Biochemist: The target is a bacterial (2Fe-2S)-binding protein: MPTVSVKNAQTAENTTPTERSFEVNEGELMFDGLDRQGCTLPHGCLAGSCGSCRVEILEGVENISPPSAIERNTIEALIAEYNQKYGEDHVKGKTIRLSCRTKVNGNVVIEALKS

The starting design is a 68-residue minibinder: SRYHYEFYAEFLKKLFAEKLPEKYEDMIRVLREGDEETLDRIMKILDDYTEEEALKKLLEVVDEFLGQ

Predicted complex (target, then binder):
């Protein structure tokens, strides 16, 4: 079974980085596979239009579905928003996906992105 | 329900204007005149397929609807 490993940025006073791994069904949407196991990523519409389910793919990009036309459009809009708010270097080189639209076919390492 | 339709319609206009400008007016006509089944099919294509594959499938839907 594919494994989604979730890195969390710790905001607590004195924490080590935490990584939790979850087995999902092959071809399952990343958000759904995590959510049914109690790992609920930030979300909103779950349709891929609002971008609230955004994640960075740290490893395993080859193991997830390519973005659909609508997901790609939303990702491009998110990148433009980050560039406007924080400068063009803020998300440069990051692989940004929507966990509500991303199917998992193999092992992947992710981290939730803040807006 | 149908509250997401405007989001898809705006994206379709952008997509056809950029990638298939010669079919832009045809797509506008389909968006205006299409029945629920046709519009749902278009939205599902945008949900499920990459841009390149979606454009091929959308062209087939447009041509089929307009009898071309």
């Amino acid at each position: 079974m594919p494994t989604v490993s979730v890195k969390n940025a710790q905001t607590a006073e004195n924490t080590t980085p935490t990584e939790r791994s979850f087995e999902v069904n092959e071809g399952e949407l990343m958000f759904d596979g995590l959510d049914r196991q109690g790992c609920t990523l930030p979300h909103g519409c779950l349709a891929g239009s609002c971008g609230s389910c955004r994640v960075e793919i740290l490893e395993g990009v080859e193991n997830i579905s390519p973005p659909s036309a609508i997901e790609r459009n939303t990702i491009e809009a998110l990148i433009a928003e980050y560039n406007q708010k924080y400068g063009e270097d803020h998300v440069k080189g990051k692989t940004i996906r929507l966990s509500c639209r991303t199917k998992v076919n193999g092992n992947v390492v992710i981290e939730a992105l803040k807006s | 329900s149908r509250y997401h339709y405007e989001f898809y319609a705006e994206f379709l206009k952008k997509l056809f204007a950029e990638k298939l400008p010669e079919k832009y007016e045809d797509m506008i006509r389909v968006l205006r005149e299409g029945d629920e089944e046709t519009l749902d099919r278009i939205m599902k294509i945008l949900d499920d397929y990459t841009e390149e594959e979606a454009l091929k499938k959308l062209l087939e839907v447009v041509d089929e609807f307009l009898g071309q």

Where do they meet?

Structural biologist: Around the target's helix from A69 to T74 and nearby loops. The binder's first helix supplies F7, Y8 and F11 for packing. Binder residues 46 to 51 hydrogen-bond to the target's S68, A69 and I70 and form salt bridges with its R72 and R101. Structures and outcomes here are all computed, with no assay behind them.

Biochemist: Each candidate alters the incumbent, the best binder so far. How should T50D rank against the start?

Structural biologist: Far below it in predicted binding. The binder's loop residue T50 packs against target P66, whereas aspartate only grazes target P67, S68 and A69. A carboxylate is probably a poor partner for proline's nonpolar ring.

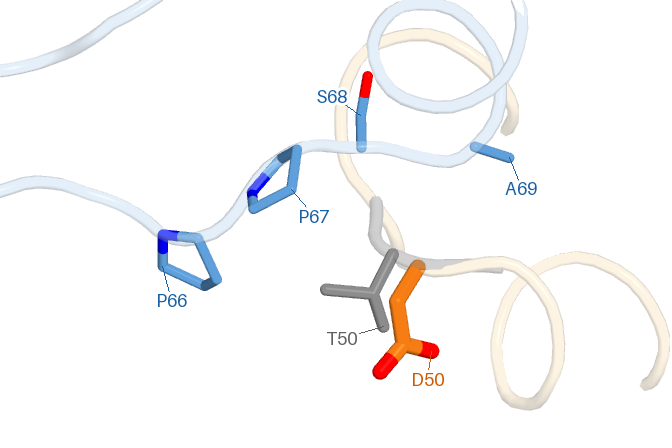
T50D near target P66, P67, S68 and A69, with the old side chain gray, the new one orange and target residues blue. Only one of the repeated predictions is pictured each time, with dashes for its possible hydrogen bonds; the description keeps to bonds found in a majority of the models.

Biochemist: Which way would L46N, D47K and D48H together move binding?

Structural biologist: Sharply downward, the prediction says. In the binder's third helix, L46 and D47 hydrogen-bond through their backbones to target S68, and D47 pairs with target R101. The candidate finds no reliable placement, so I can't single out a swap.

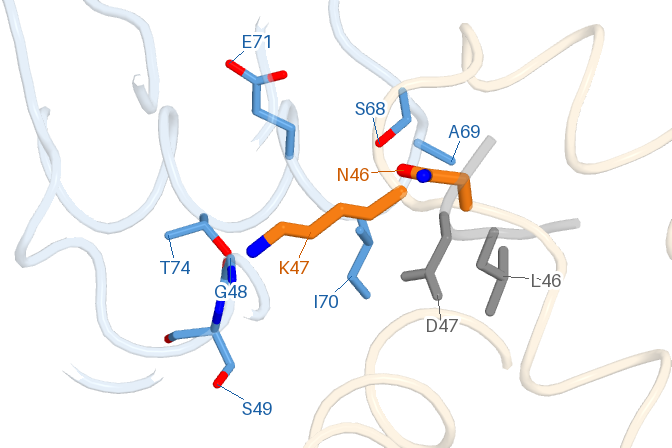
L46N and D47K overlaid on the earlier pose, near target S49, S68, A69 and I70.

Biochemist: What happens if we go with F11W?

Structural biologist: Predicted binding gets much weaker. The binder's F11 rests against target A69, I70 and N73, and with tryptophan the complex cannot be modelled confidently. The larger ring may not fit.

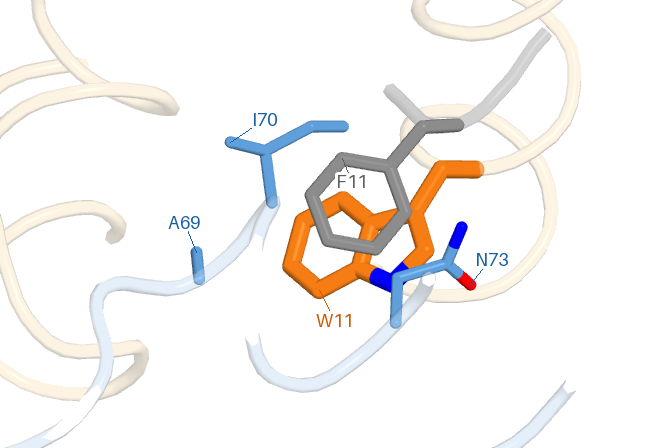
F11W beside target A69, I70 and N73.

Biochemist: Say we introduce F7M, Y8F and D47Y. Gain, loss or no real change?

Structural biologist: A predicted loss. Methionine gives up F7's packing on target S49 and I70, while F8 still touches I70. Binder Y47 packs against target A47 and I70 but cannot form the salt bridge to R101. Either missing interaction could contribute.

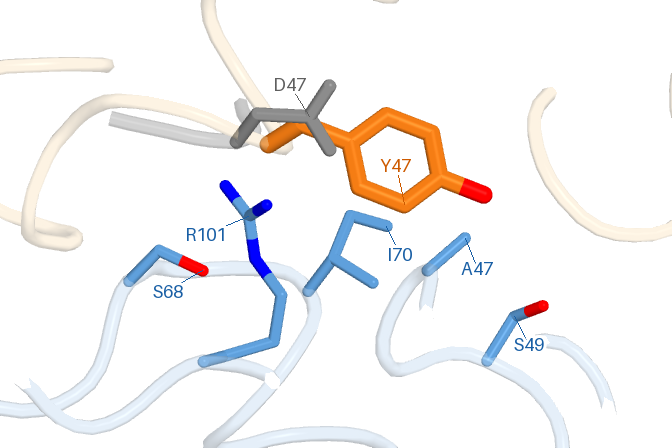
D47Y among target A47, S49, S68, I70 and R101.

Biochemist: With L46V, would the complex be more or less stable?

Structural biologist: More stable, as modelled. Valine keeps leucine's backbone hydrogen bonds to target S68 and I70, adds one to A69, and packs against A69 and I70. Binder K14 also gains a hydrogen bond to target N73. The shorter side chain seems to let the backbones settle together. This becomes the incumbent.

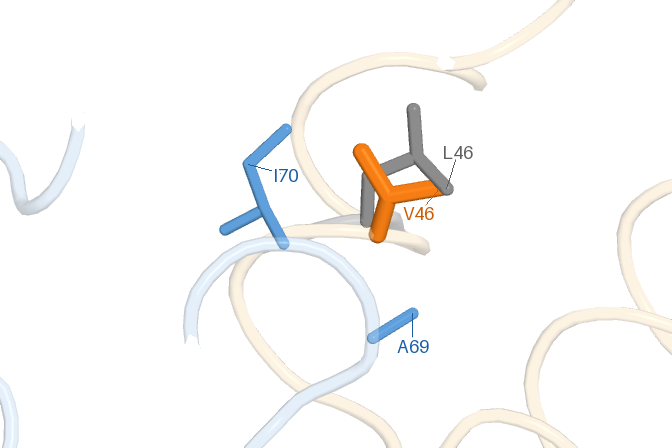
L46V beside target A69 and I70.

Biochemist: Where would F7Y rank against that?

Structural biologist: About level in the prediction. Tyrosine still packs on target I70 and adds hydrogen bonds to N73 and T74, but loses the packing on S49. Those changes may cancel, and the incumbent stays.

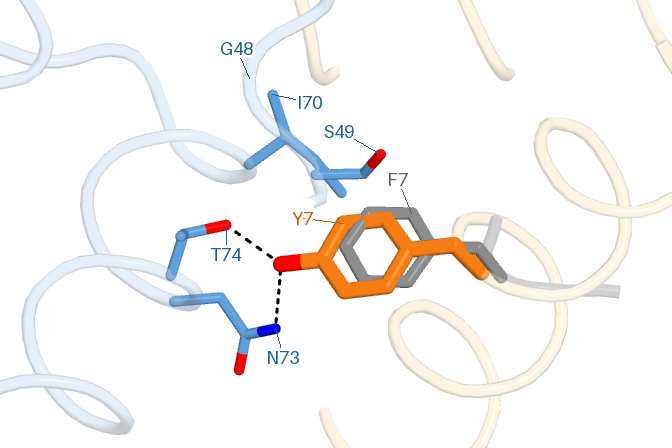
F7Y among target G48, S49, I70, N73 and T74.

Biochemist: Would L20E shift binding in either direction?

Structural biologist: It is expected to stay put. This position lies in a binder loop, where neither side chain makes lasting contact with the target. The swap isn't kept.

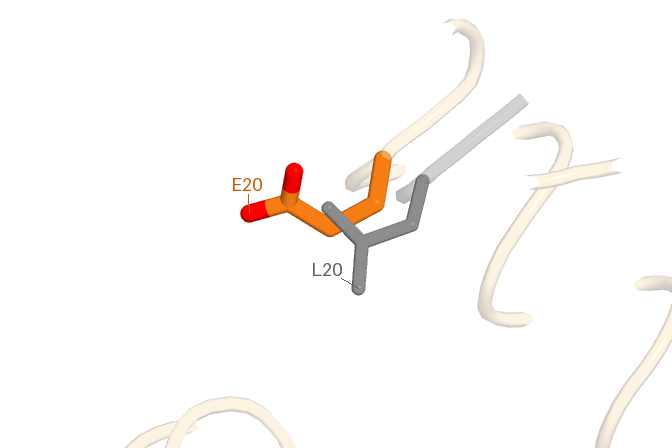
L20E, with no target residue near enough to draw.

Biochemist: And what does V46I do?

Structural biologist: Computed binding weakens. Isoleucine still packs on target A69 and I70, but the backbone hydrogen bond to A69 disappears, and binder Y8 comes off I70. The extra carbon may push the partners apart.

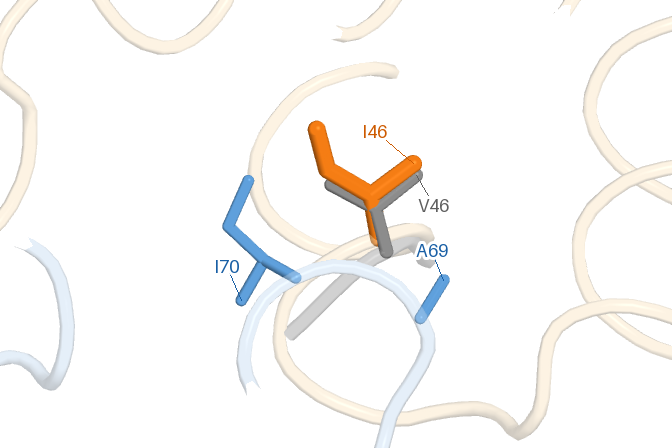
V46I beside target A69 and I70.

Biochemist: Suppose we combine F7I, Y8M and V46I. Gain or loss?

Structural biologist: A modelled loss. Binder I7 and M8 lose the hold their aromatic predecessors had on target I70. I46 keeps the backbone bonds this time but no longer packs on target A69. The rings may matter for reach, though V46I is unfavorable even alone.

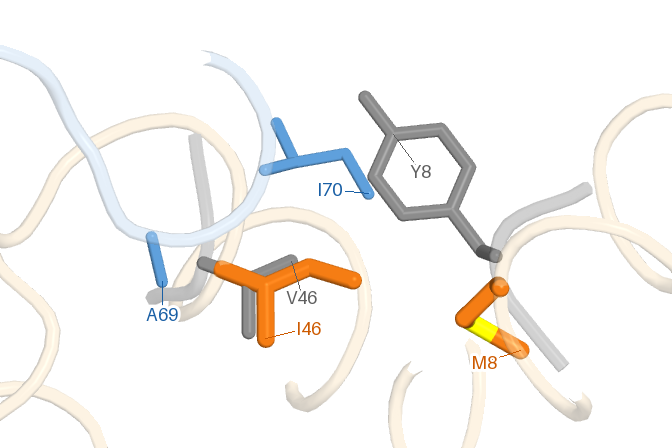
V46I and Y8M near target A69 and I70.

Biochemist: How stable would the complex be with D48E?

Structural biologist: About equally stable, by prediction. Both acids, in the binder's third helix, merely brush target S68, so the added length finds nothing new. The incumbent remains L46V.

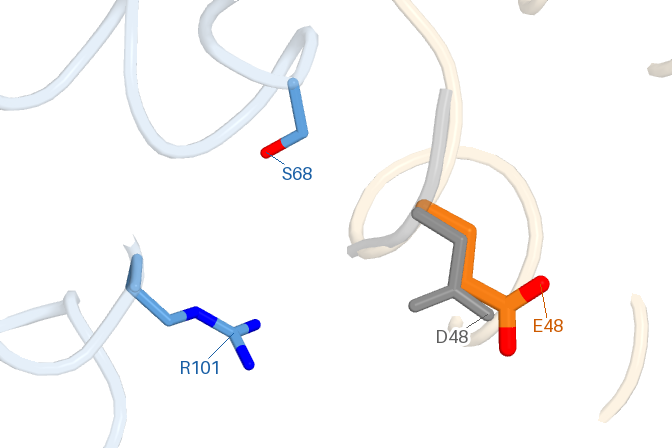
D48E near target S68 and R101.

Biochemist: How should a candidate with F11N, K14L and Y49N rank?

Structural biologist: Far below the incumbent in predicted binding, with no trustworthy pose. In the incumbent, F11 packs on the target helix, K14 hydrogen-bonds to target N73, and Y49 bonds backbone to backbone with target A69. Losing the ring at 11 is a plausible cause, but it isn't isolated.

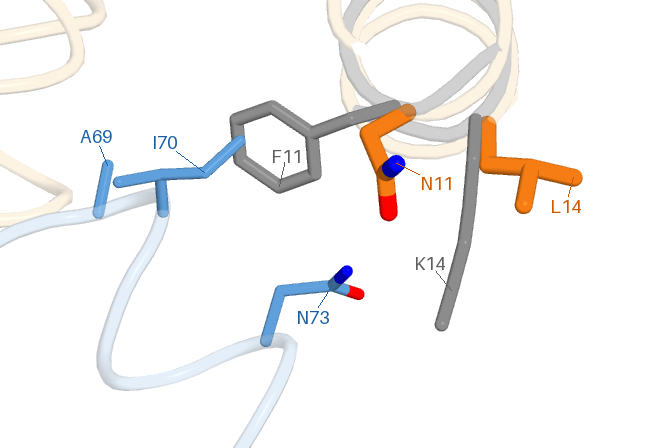
F11N and K14L overlaid on the earlier pose, near target A69, I70 and N73.

Biochemist: In what direction would F7Y, D47Y and D63N take binding?

Structural biologist: Upward, as computed. Binder Y7 hydrogen-bonds to target N73 and T74 while keeping the packing on both S49 and I70. Binder Y47 packs against and hydrogen-bonds to target R101, which D47 no longer engaged in the incumbent. Binder H4 gains a hydrogen bond to target S49, though V46 stops packing on I70. N63, in the fourth helix, has no steady contact. F7Y alone was neutral, and no single swap can take the credit. All three go into the new incumbent.

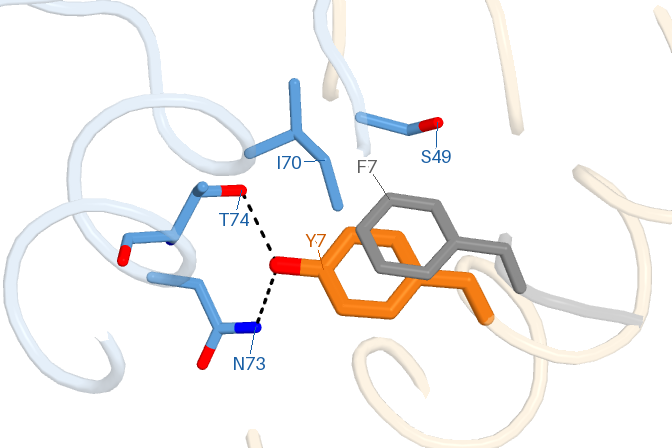
F7Y among target S49, I70, N73 and T74.

Biochemist: What happens with Y7F, F11H and Y47F?

Structural biologist: Predicted binding becomes much weaker. Without their hydroxyls, binder positions 7 and 47 lose hydrogen bonds to target N73, T74 and R101. The smaller, more polar H11 lets go of target A69. Binder H4, K14 and V46 lose hydrogen bonds too, suggesting a general loosening, despite a salt bridge gained between binder E51 and target R72.

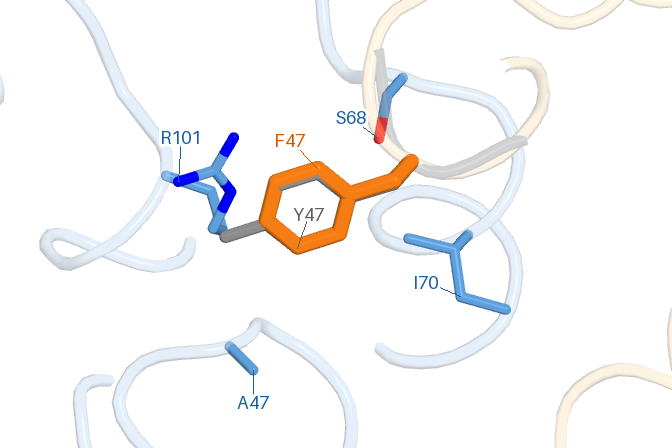
Y47F among target A47, S68, I70 and R101.

Biochemist: Say we put D48E into this incumbent. Gain, loss or neither?

Structural biologist: No real change is predicted. Either acid only skims target S68 and R101, so D48 stays.

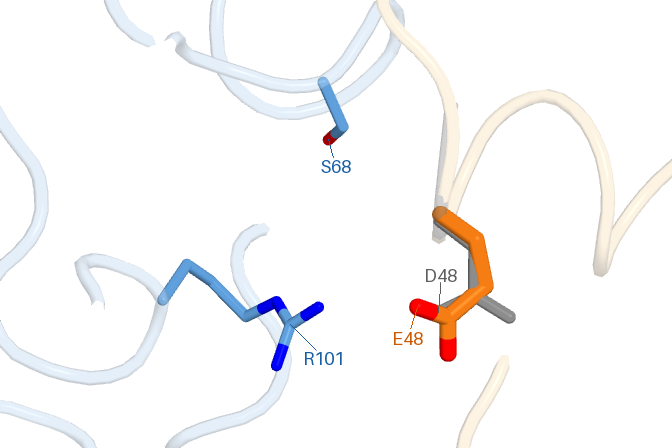
D48E beside target S68 and R101.

Biochemist: Would H4T, Y8T and V46G make the complex more or less stable?

Structural biologist: Less stable in the model. Binder T4 loses histidine's hydrogen bond to target S49 and hardly reaches A47, though T8 still packs on I70. G46 has no side chain to pack on target A69 and loses the S68 bond, while binder Y47 shifts from target R101 to I70. Glycine may also loosen the helix, but these effects can't be separated.

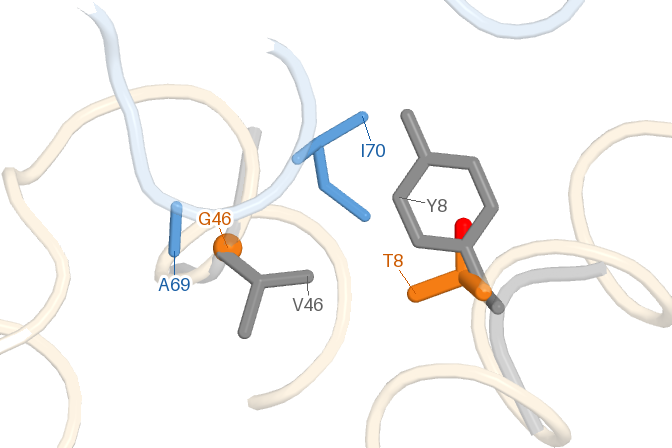
V46G and Y8T near target A69 and I70.

Biochemist: How should Y47R rank?

Structural biologist: Above the incumbent in predicted binding, so it takes over. Arginine keeps the backbone bond to target S68 and the packing on R101, but gives up tyrosine's hydrogen bond and puts like charges close together. Binder E51 gains a salt bridge to target R72. Arginines can stack, particularly near an acid, but the contacts don't fully explain this gain.

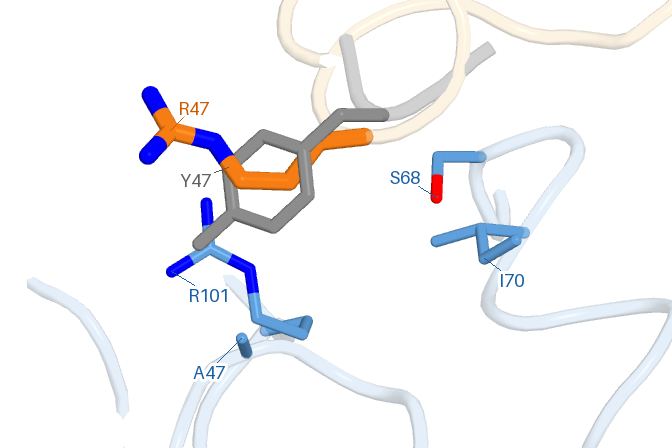
Y47R among target A47, S68, I70 and R101.

Biochemist: Which design is best overall?

Structural biologist: That one, carrying F7Y, L46V, D47R and D63N. It has a confidently modelled interface and is predicted to bind far better than the start: SRYHYEYYAEFLKKLFAEKLPEKYEDMIRVLREGDEETLDRIMKIVRDYTEEEALKKLLEVVNEFLGQ

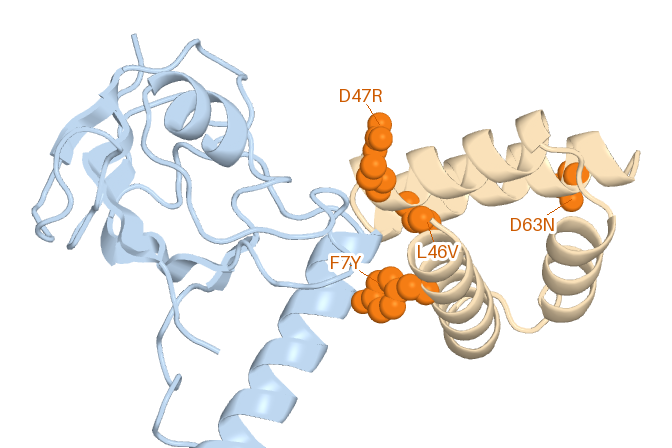
The final complex, with the target pale blue, the binder pale orange and side chains changed from the start as orange spheres.

Biochemist: So what does this target want from a binder?

Structural biologist: The predictions favor aromatic rings around target I70: phenylalanine at binder 11 and tyrosines at 7 and 8. Y7 also hydrogen-bonds to target N73 and T74, although that swap brought no gain alone. Binder 46, 47 and 49 supply backbone hydrogen bonds to target S68 through I70, with valine preferred over leucine or isoleucine at 46.

At binder 47, arginine beats tyrosine despite target R101, which pairs with binder D48 in the final model. Binder T50 against target P66, K14 against N73 and E51 against R72 support this core, while position 20 seems indifferent to glutamate.

The predictions argue against tryptophan at 11 and aspartate at 50. Less certainly, since these came only in combinations, they disfavor polar residues at 11, nonaromatic ones at 7 and 8, and glycine or asparagine at 46.